# Redesigning a minibinder against a MarR family regulator

Target, a MarR family DNA-binding transcriptional regulator from Thermoclostridium caenicola: MVGSALALISAIRDRANRFLEEQMARHGLHGLVTSHGNILYNLFIHKEMSMKELSRVTGKDKSTITALVNKLLDLGYVTRKRDPEDQRSYCVSLTPKGAAMEKAFFQISEELMTTLYRGISEEEQQQLVALLKRIKDNF

Starting minibinder, 94 residues: SRRRRELRAEFDRLADRFLEALARDPGGEEAARLFRELVEFYQDNMVTRAVRRLMRRLRAEGYTPLVLLLQAYVMSDDSDDAEAVARRVVRKAQ

The site was largely helical. Binder helix 4 lay against a mostly hydrophobic patch formed by target Y41, F44, I45, F106 and M113. Binder helix 1 and the turn into helix 3 met a polar stretch around target E122, Q125 and Q126. All structures and binding outcomes here were computed, and none was checked by experiment.

1. For the M55N+P65Y mutant, predicted binding was far worse than for the starting design. Binder position 55 still only grazed target E110, while Y65 settled against target K47 and E102. Binder L68 lost target I45, and binder K92 its hydrogen bond to target H46, so the large ring may have unseated its neighbors. Both swaps were dropped.

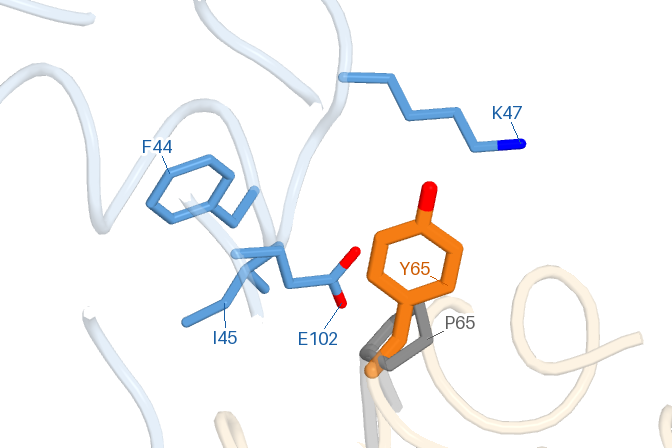
P65Y with target F44, I45, K47 and E102, showing the old side chain in gray, the new in orange and target residues in blue. Only one of the repeated predictions is pictured each time, with dashes for its possible hydrogen bonds; only those that persist from model to model count as bonds in the text.

2. Introducing R52M+L68F raised predicted binding. In helix 3, M52 gave up arginine's salt bridge to target E110 and hydrogen bond to target T114. In helix 4, F68 kept most of leucine's contacts and reached target F105 in place of F106, plausibly because a ring suited these aromatic surroundings. This became the best design so far.

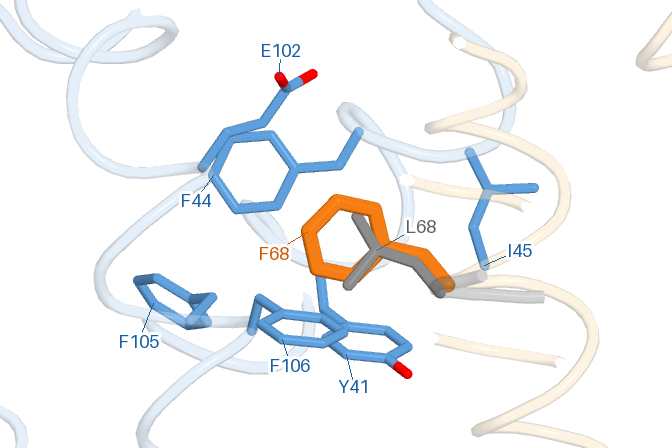
L68F with target Y41, F44, I45, E102, F105 and F106.

3. The binder with R8E+R56L was expected to bind far less avidly than the best design so far. No reliable complex emerged. Binder R8 had formed a salt bridge with target E122, and binder R56 had lain near target E110, so removing positive charge beside these acids may have been costly.

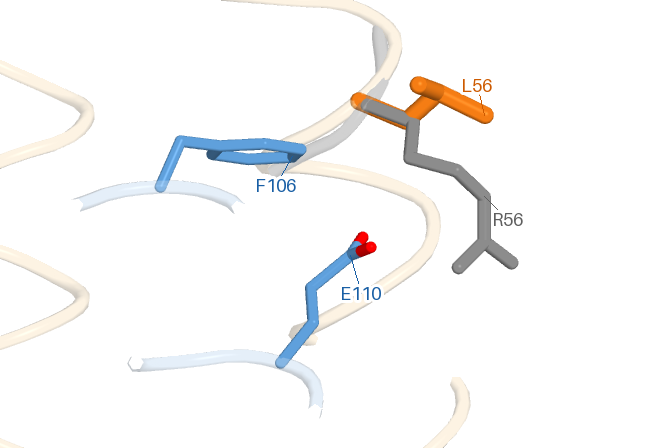
R56L, laid onto the earlier design's pose, with target F106 and E110.

4. R8Y+Q43E+P65K strongly disfavored modelled binding, leaving the binder's placement uncertain. The swaps removed the arginine paired with target E122, altered a marginal contact with target K133, and put a long, charged lysine where proline had rested on target I45. Their effects could not be separated.

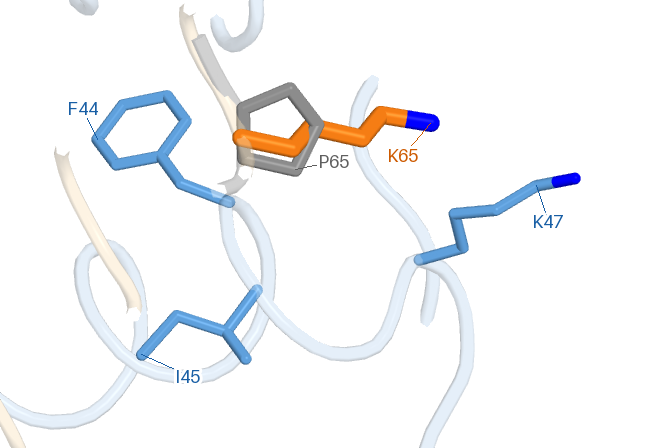
P65K with target F44, I45 and K47.

5. For N45L+V47H+V89I, predicted binding was far worse, with no dependable binding geometry. Binder N45 and V47 had only skimmed target Q126 and E122, while V89 in helix 5 had leaned on target I45. These contacts did not explain so large a loss.

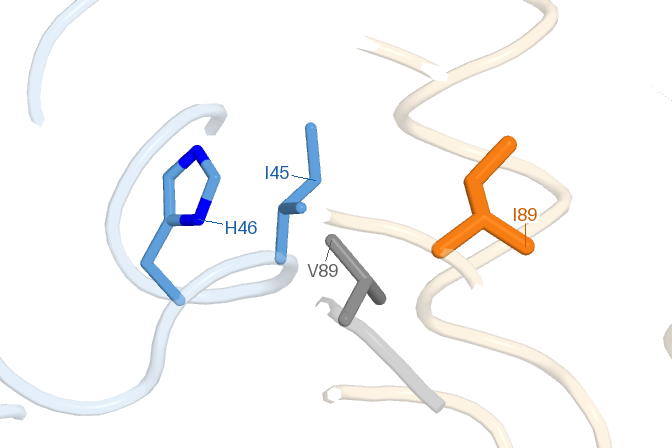
V89I with target I45 and H46.

6. Introducing F68L+R88K lowered predicted binding. Binder position 88 made no lasting target contact with either side chain, which pointed to position 68. Leucine there kept target Y41, F44 and I45 and picked up F106, but lost E102 and F105, suggesting that phenylalanine filled the patch more completely.

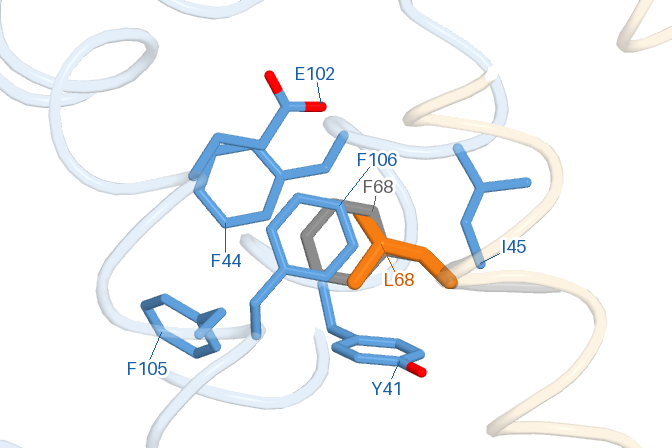
F68L with target Y41, F44, I45, E102, F105 and F106.

7. The binder with S1R+N45T+V89Y was expected to bind far less avidly. Binder positions 1 and 45 stayed peripheral. Y89 met target I45 as valine had, but binder P65 and L69 both lost their packing there, as though the larger ring had crowded helix 4 away.

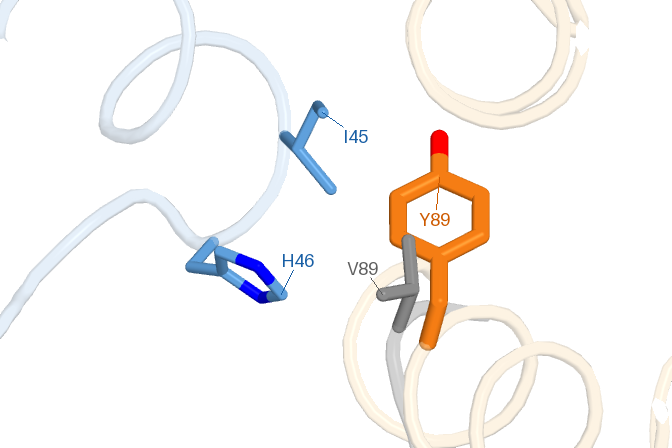
V89Y with target I45 and H46.

8. N45H+F68R strongly disfavored computed binding. Binder position 45 remained at the fringe of target Q126. R68 gained a salt bridge to target E102 but stopped packing against target Y41, F44 and F105. The new charge pair apparently could not replace those aromatic contacts.

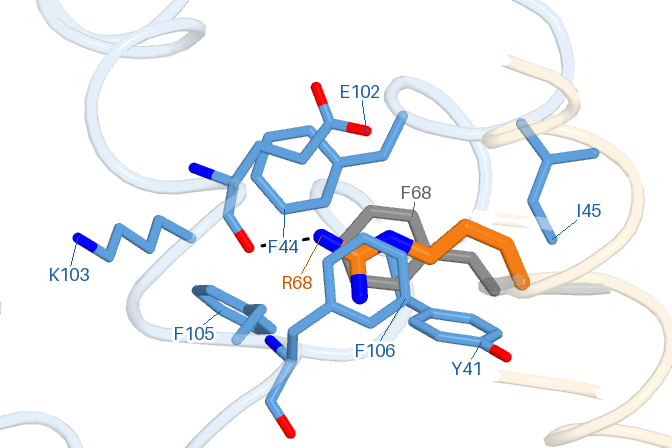
F68R with target Y41, F44, I45, E102, K103, F105 and F106.

9. For D44P+T64V, predicted binding was about the same. Binder position 44 bonded to target Q126 through its backbone, which proline also managed, and V64 lay against target E102 much as the similarly shaped threonine had. Other contacts shifted without net benefit, and the swaps were not kept.

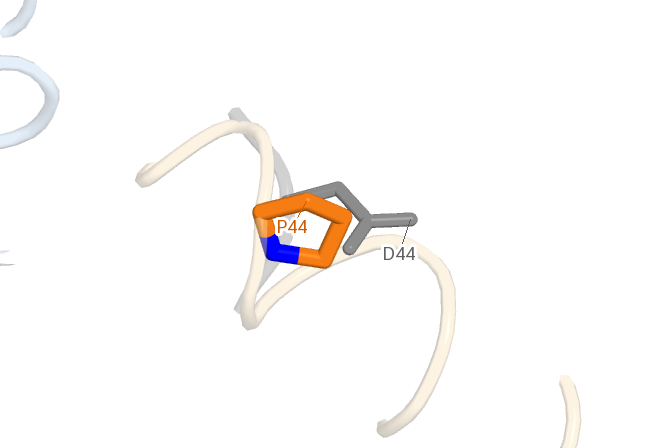
D44P, with no target residue close enough to be drawn.

10. Introducing T48M+R49Y left predicted binding roughly intact. At the start of helix 3, M48 traded threonine's hydrogen bond to target Q125 for packing against target M113, Y117 and Q125, and Y49 leaned on target E122. Both kept their backbone hydrogen bonds to E122, perhaps explaining the tolerance. Neither was carried forward.

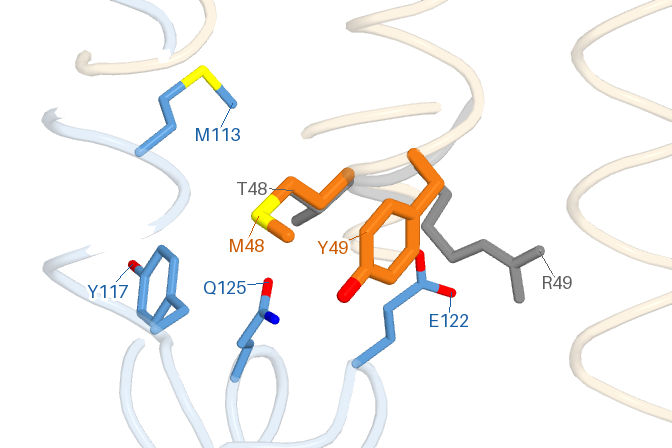
T48M+R49Y with target M113, Y117, E122 and Q125.

11. The binder with M55R+R59Y was expected to bind more avidly. In helix 3, M55 had only brushed target F106, whereas R55 lay against it and hydrogen-bonded to its backbone, a double role suited to arginine's long stem and polar tip. Binder Y59 maintained the neighboring contact with F106. This became the best design so far.

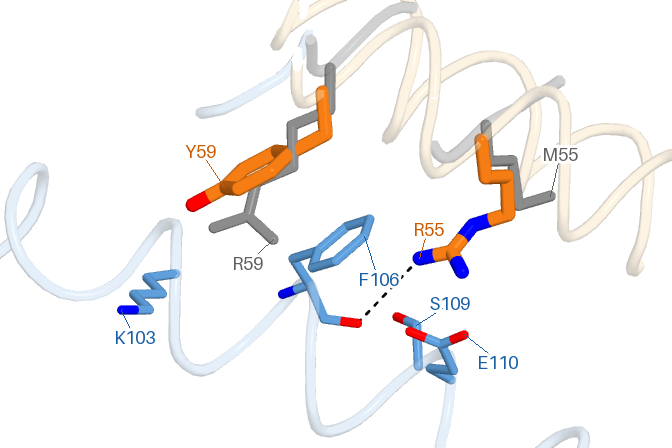
M55R+R59Y with target K103, F106, S109 and E110.

12. T64V+P65G+K92V disfavored modelled binding. Binder V64 still met target E102, but G65, lacking a side chain, lost proline's packing against target I45. Binder V92 reached I45 but could not reproduce lysine's hydrogen bonds to the backbone of target H46 and E48. Those losses probably outweighed the contacts gained elsewhere.

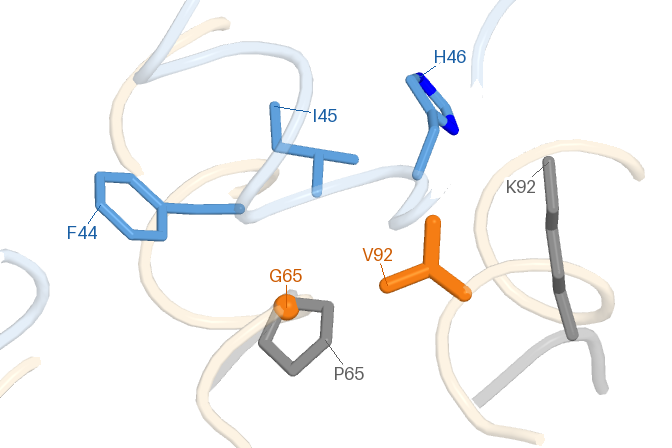
P65G+K92V with target F44, I45 and H46, the old binder laid onto the new pose.

13. For R4M+A72S, predicted binding was essentially unchanged. Binder M4 lost arginine's salt bridge to target E122 and hydrogen bond to target Q126, but rested against target E122 and E123. Binder position 72 stayed marginal. A new salt bridge from binder R55 to target E110 may have compensated. The mutant was set aside.

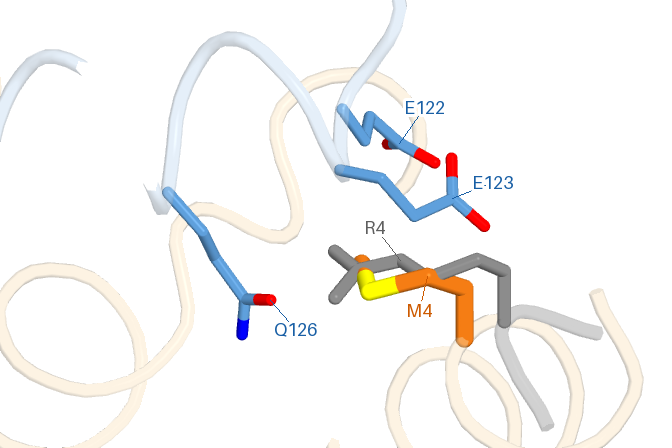
R4M with target E122, E123 and Q126.

14. Introducing D44S+M52A left predicted binding about level. Binder S44 preserved the backbone hydrogen bond to target Q126. A52 no longer reached target E110 and M113, suggesting that methionine's packing there contributed little. The best design so far was retained.

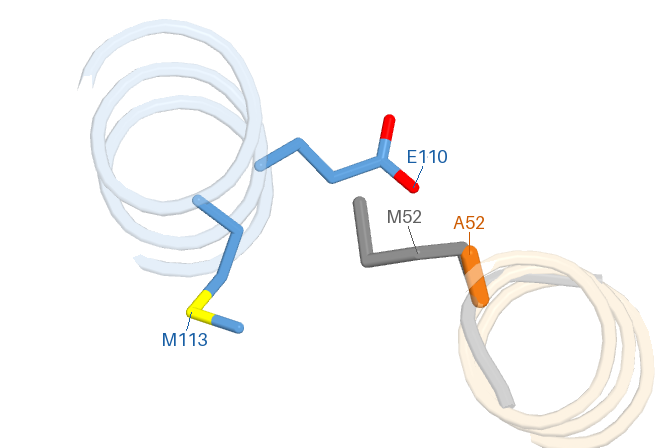
M52A with target E110 and M113.

15. The binder with P65S+V67A+A72S was expected to bind more avidly. In helix 4, S65 stayed against target I45 and added hydrogen bonds to the backbone of target F44 and I45, which proline cannot donate. A67 withdrew from target F106, perhaps making room for helix 3: binder R56 now met that ring, and binder R55 bonded to target Y41 and S109. S72 remained peripheral. All three swaps were kept.

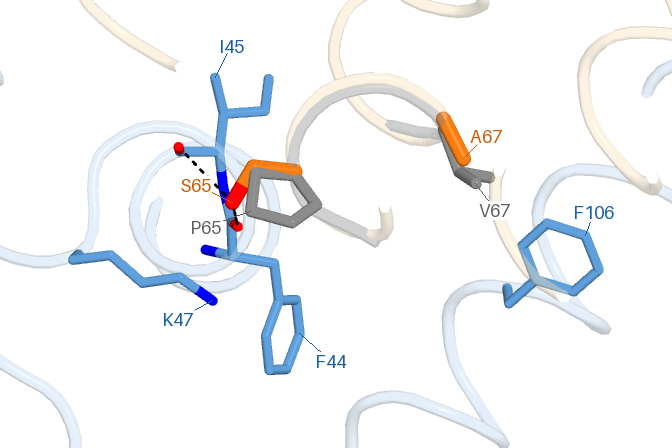
P65S+V67A with target F44, I45, K47 and F106.

16. D44E+Q71M had a roughly neutral influence on computed binding. Binder position 44 again held its backbone bond to target Q126. Binder M71 exchanged glutamine's hydrogen bond to the backbone of target S109 for nonpolar contact with target M113, apparently an even trade. Neither swap was adopted.

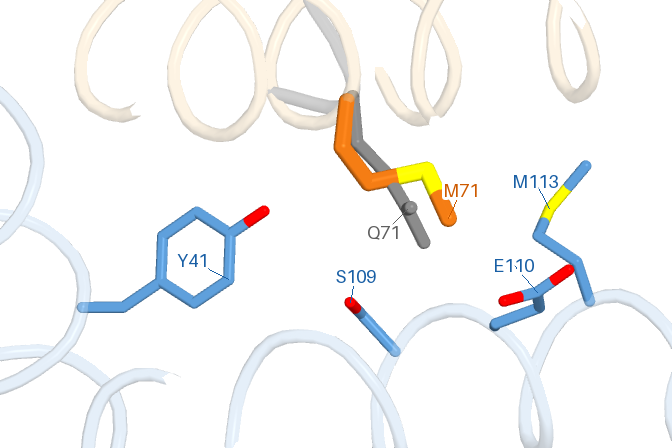
Q71M with target Y41, S109, E110 and M113.

17. For R4Y+V47Y+T48S, predicted binding was worse. Binder Y4 replaced the salt bridge to target E122 with a hydrogen bond, and both tyrosines pressed on target Q126. S48 lost threonine's bonds to target E122 and Q125, and binder M46 left target Q125 and Q126. The turn into helix 3 seemed to have slipped.

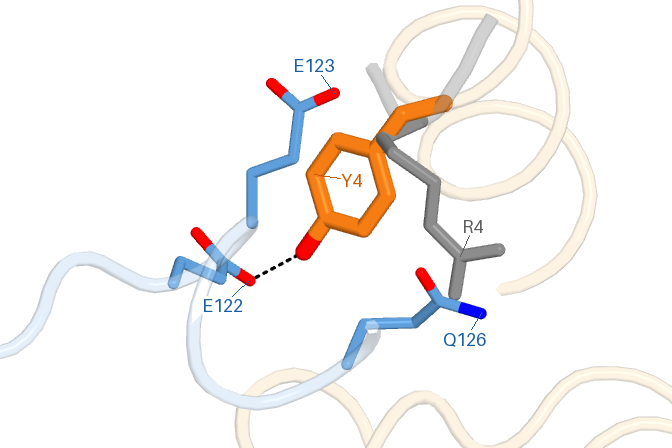
R4Y with target E122, E123 and Q126, the old binder laid onto the new pose.

18. Introducing D44N+R56E+F68N sharply lowered predicted binding and gave no trustworthy complex. Binder position 44 had tolerated other residues, making the remaining swaps likelier causes. E56 put an acid where arginine had paired with target E110, and N68 replaced the ring in the aromatic patch with a small polar group.

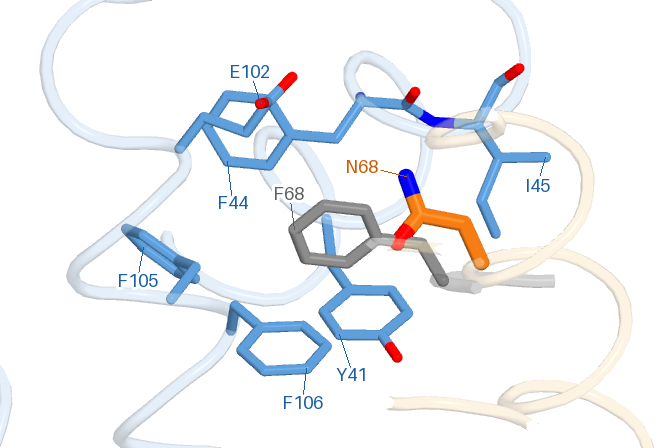
F68N, laid onto the earlier design's pose, with target Y41, F44, I45, E102, F105 and F106.

The best design overall was mutant 15, carrying R52M+M55R+R59Y+P65S+V67A+L68F+A72S. Its interface was modelled with confidence, and its predicted binding was far better than that of the starting design.

Final sequence: SRRRRELRAEFDRLADRFLEALARDPGGEEAARLFRELVEFYQDNMVTRAVMRLRRRLYAEGYTSLAFLLQSYVMSDDSDDAEAVARRVVRKAQ

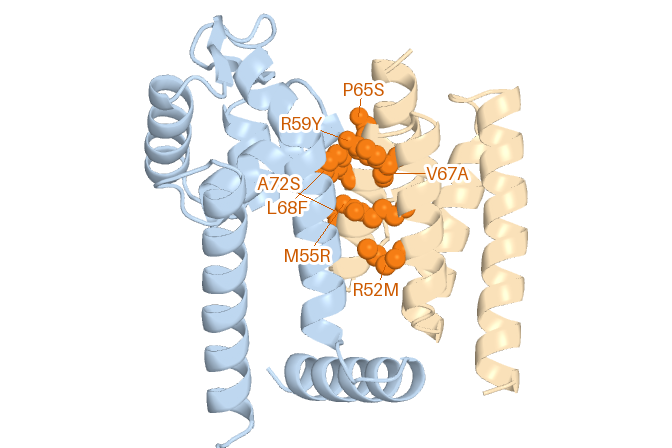
The final complex, with the target pale blue, the binder pale orange and side chains that differ from the start as orange spheres.

Against this target, the predictions favored phenylalanine at binder position 68, seated among target Y41, F44, I45, F105 and F106. They also favored a small hydrogen-bond donor at binder position 65, with L69 and V89 packed beside it on target I45. Binder R55, R56 and Y59 surrounded target F106, each combining a packing surface with a polar tip. Because the improving swaps arrived in groups, their individual shares remained uncertain.

Around this core, the favored design kept binder R4 and R8 opposite target E122, binder K92 on the backbone of target H46 and E48, and backbone hydrogen bonds from binder positions 44, 48 and 49 to target Q126 and E122. Side chains at binder positions 44, 49, 52 and 71 had some latitude. The poorer mutants suggested what to avoid: a smaller or polar residue at binder position 68, large residues or glycine at 65, extra bulk at 89, disturbance of the turn into helix 3, and loss of the positive charges at 8 and 56 that faced the target's glutamates.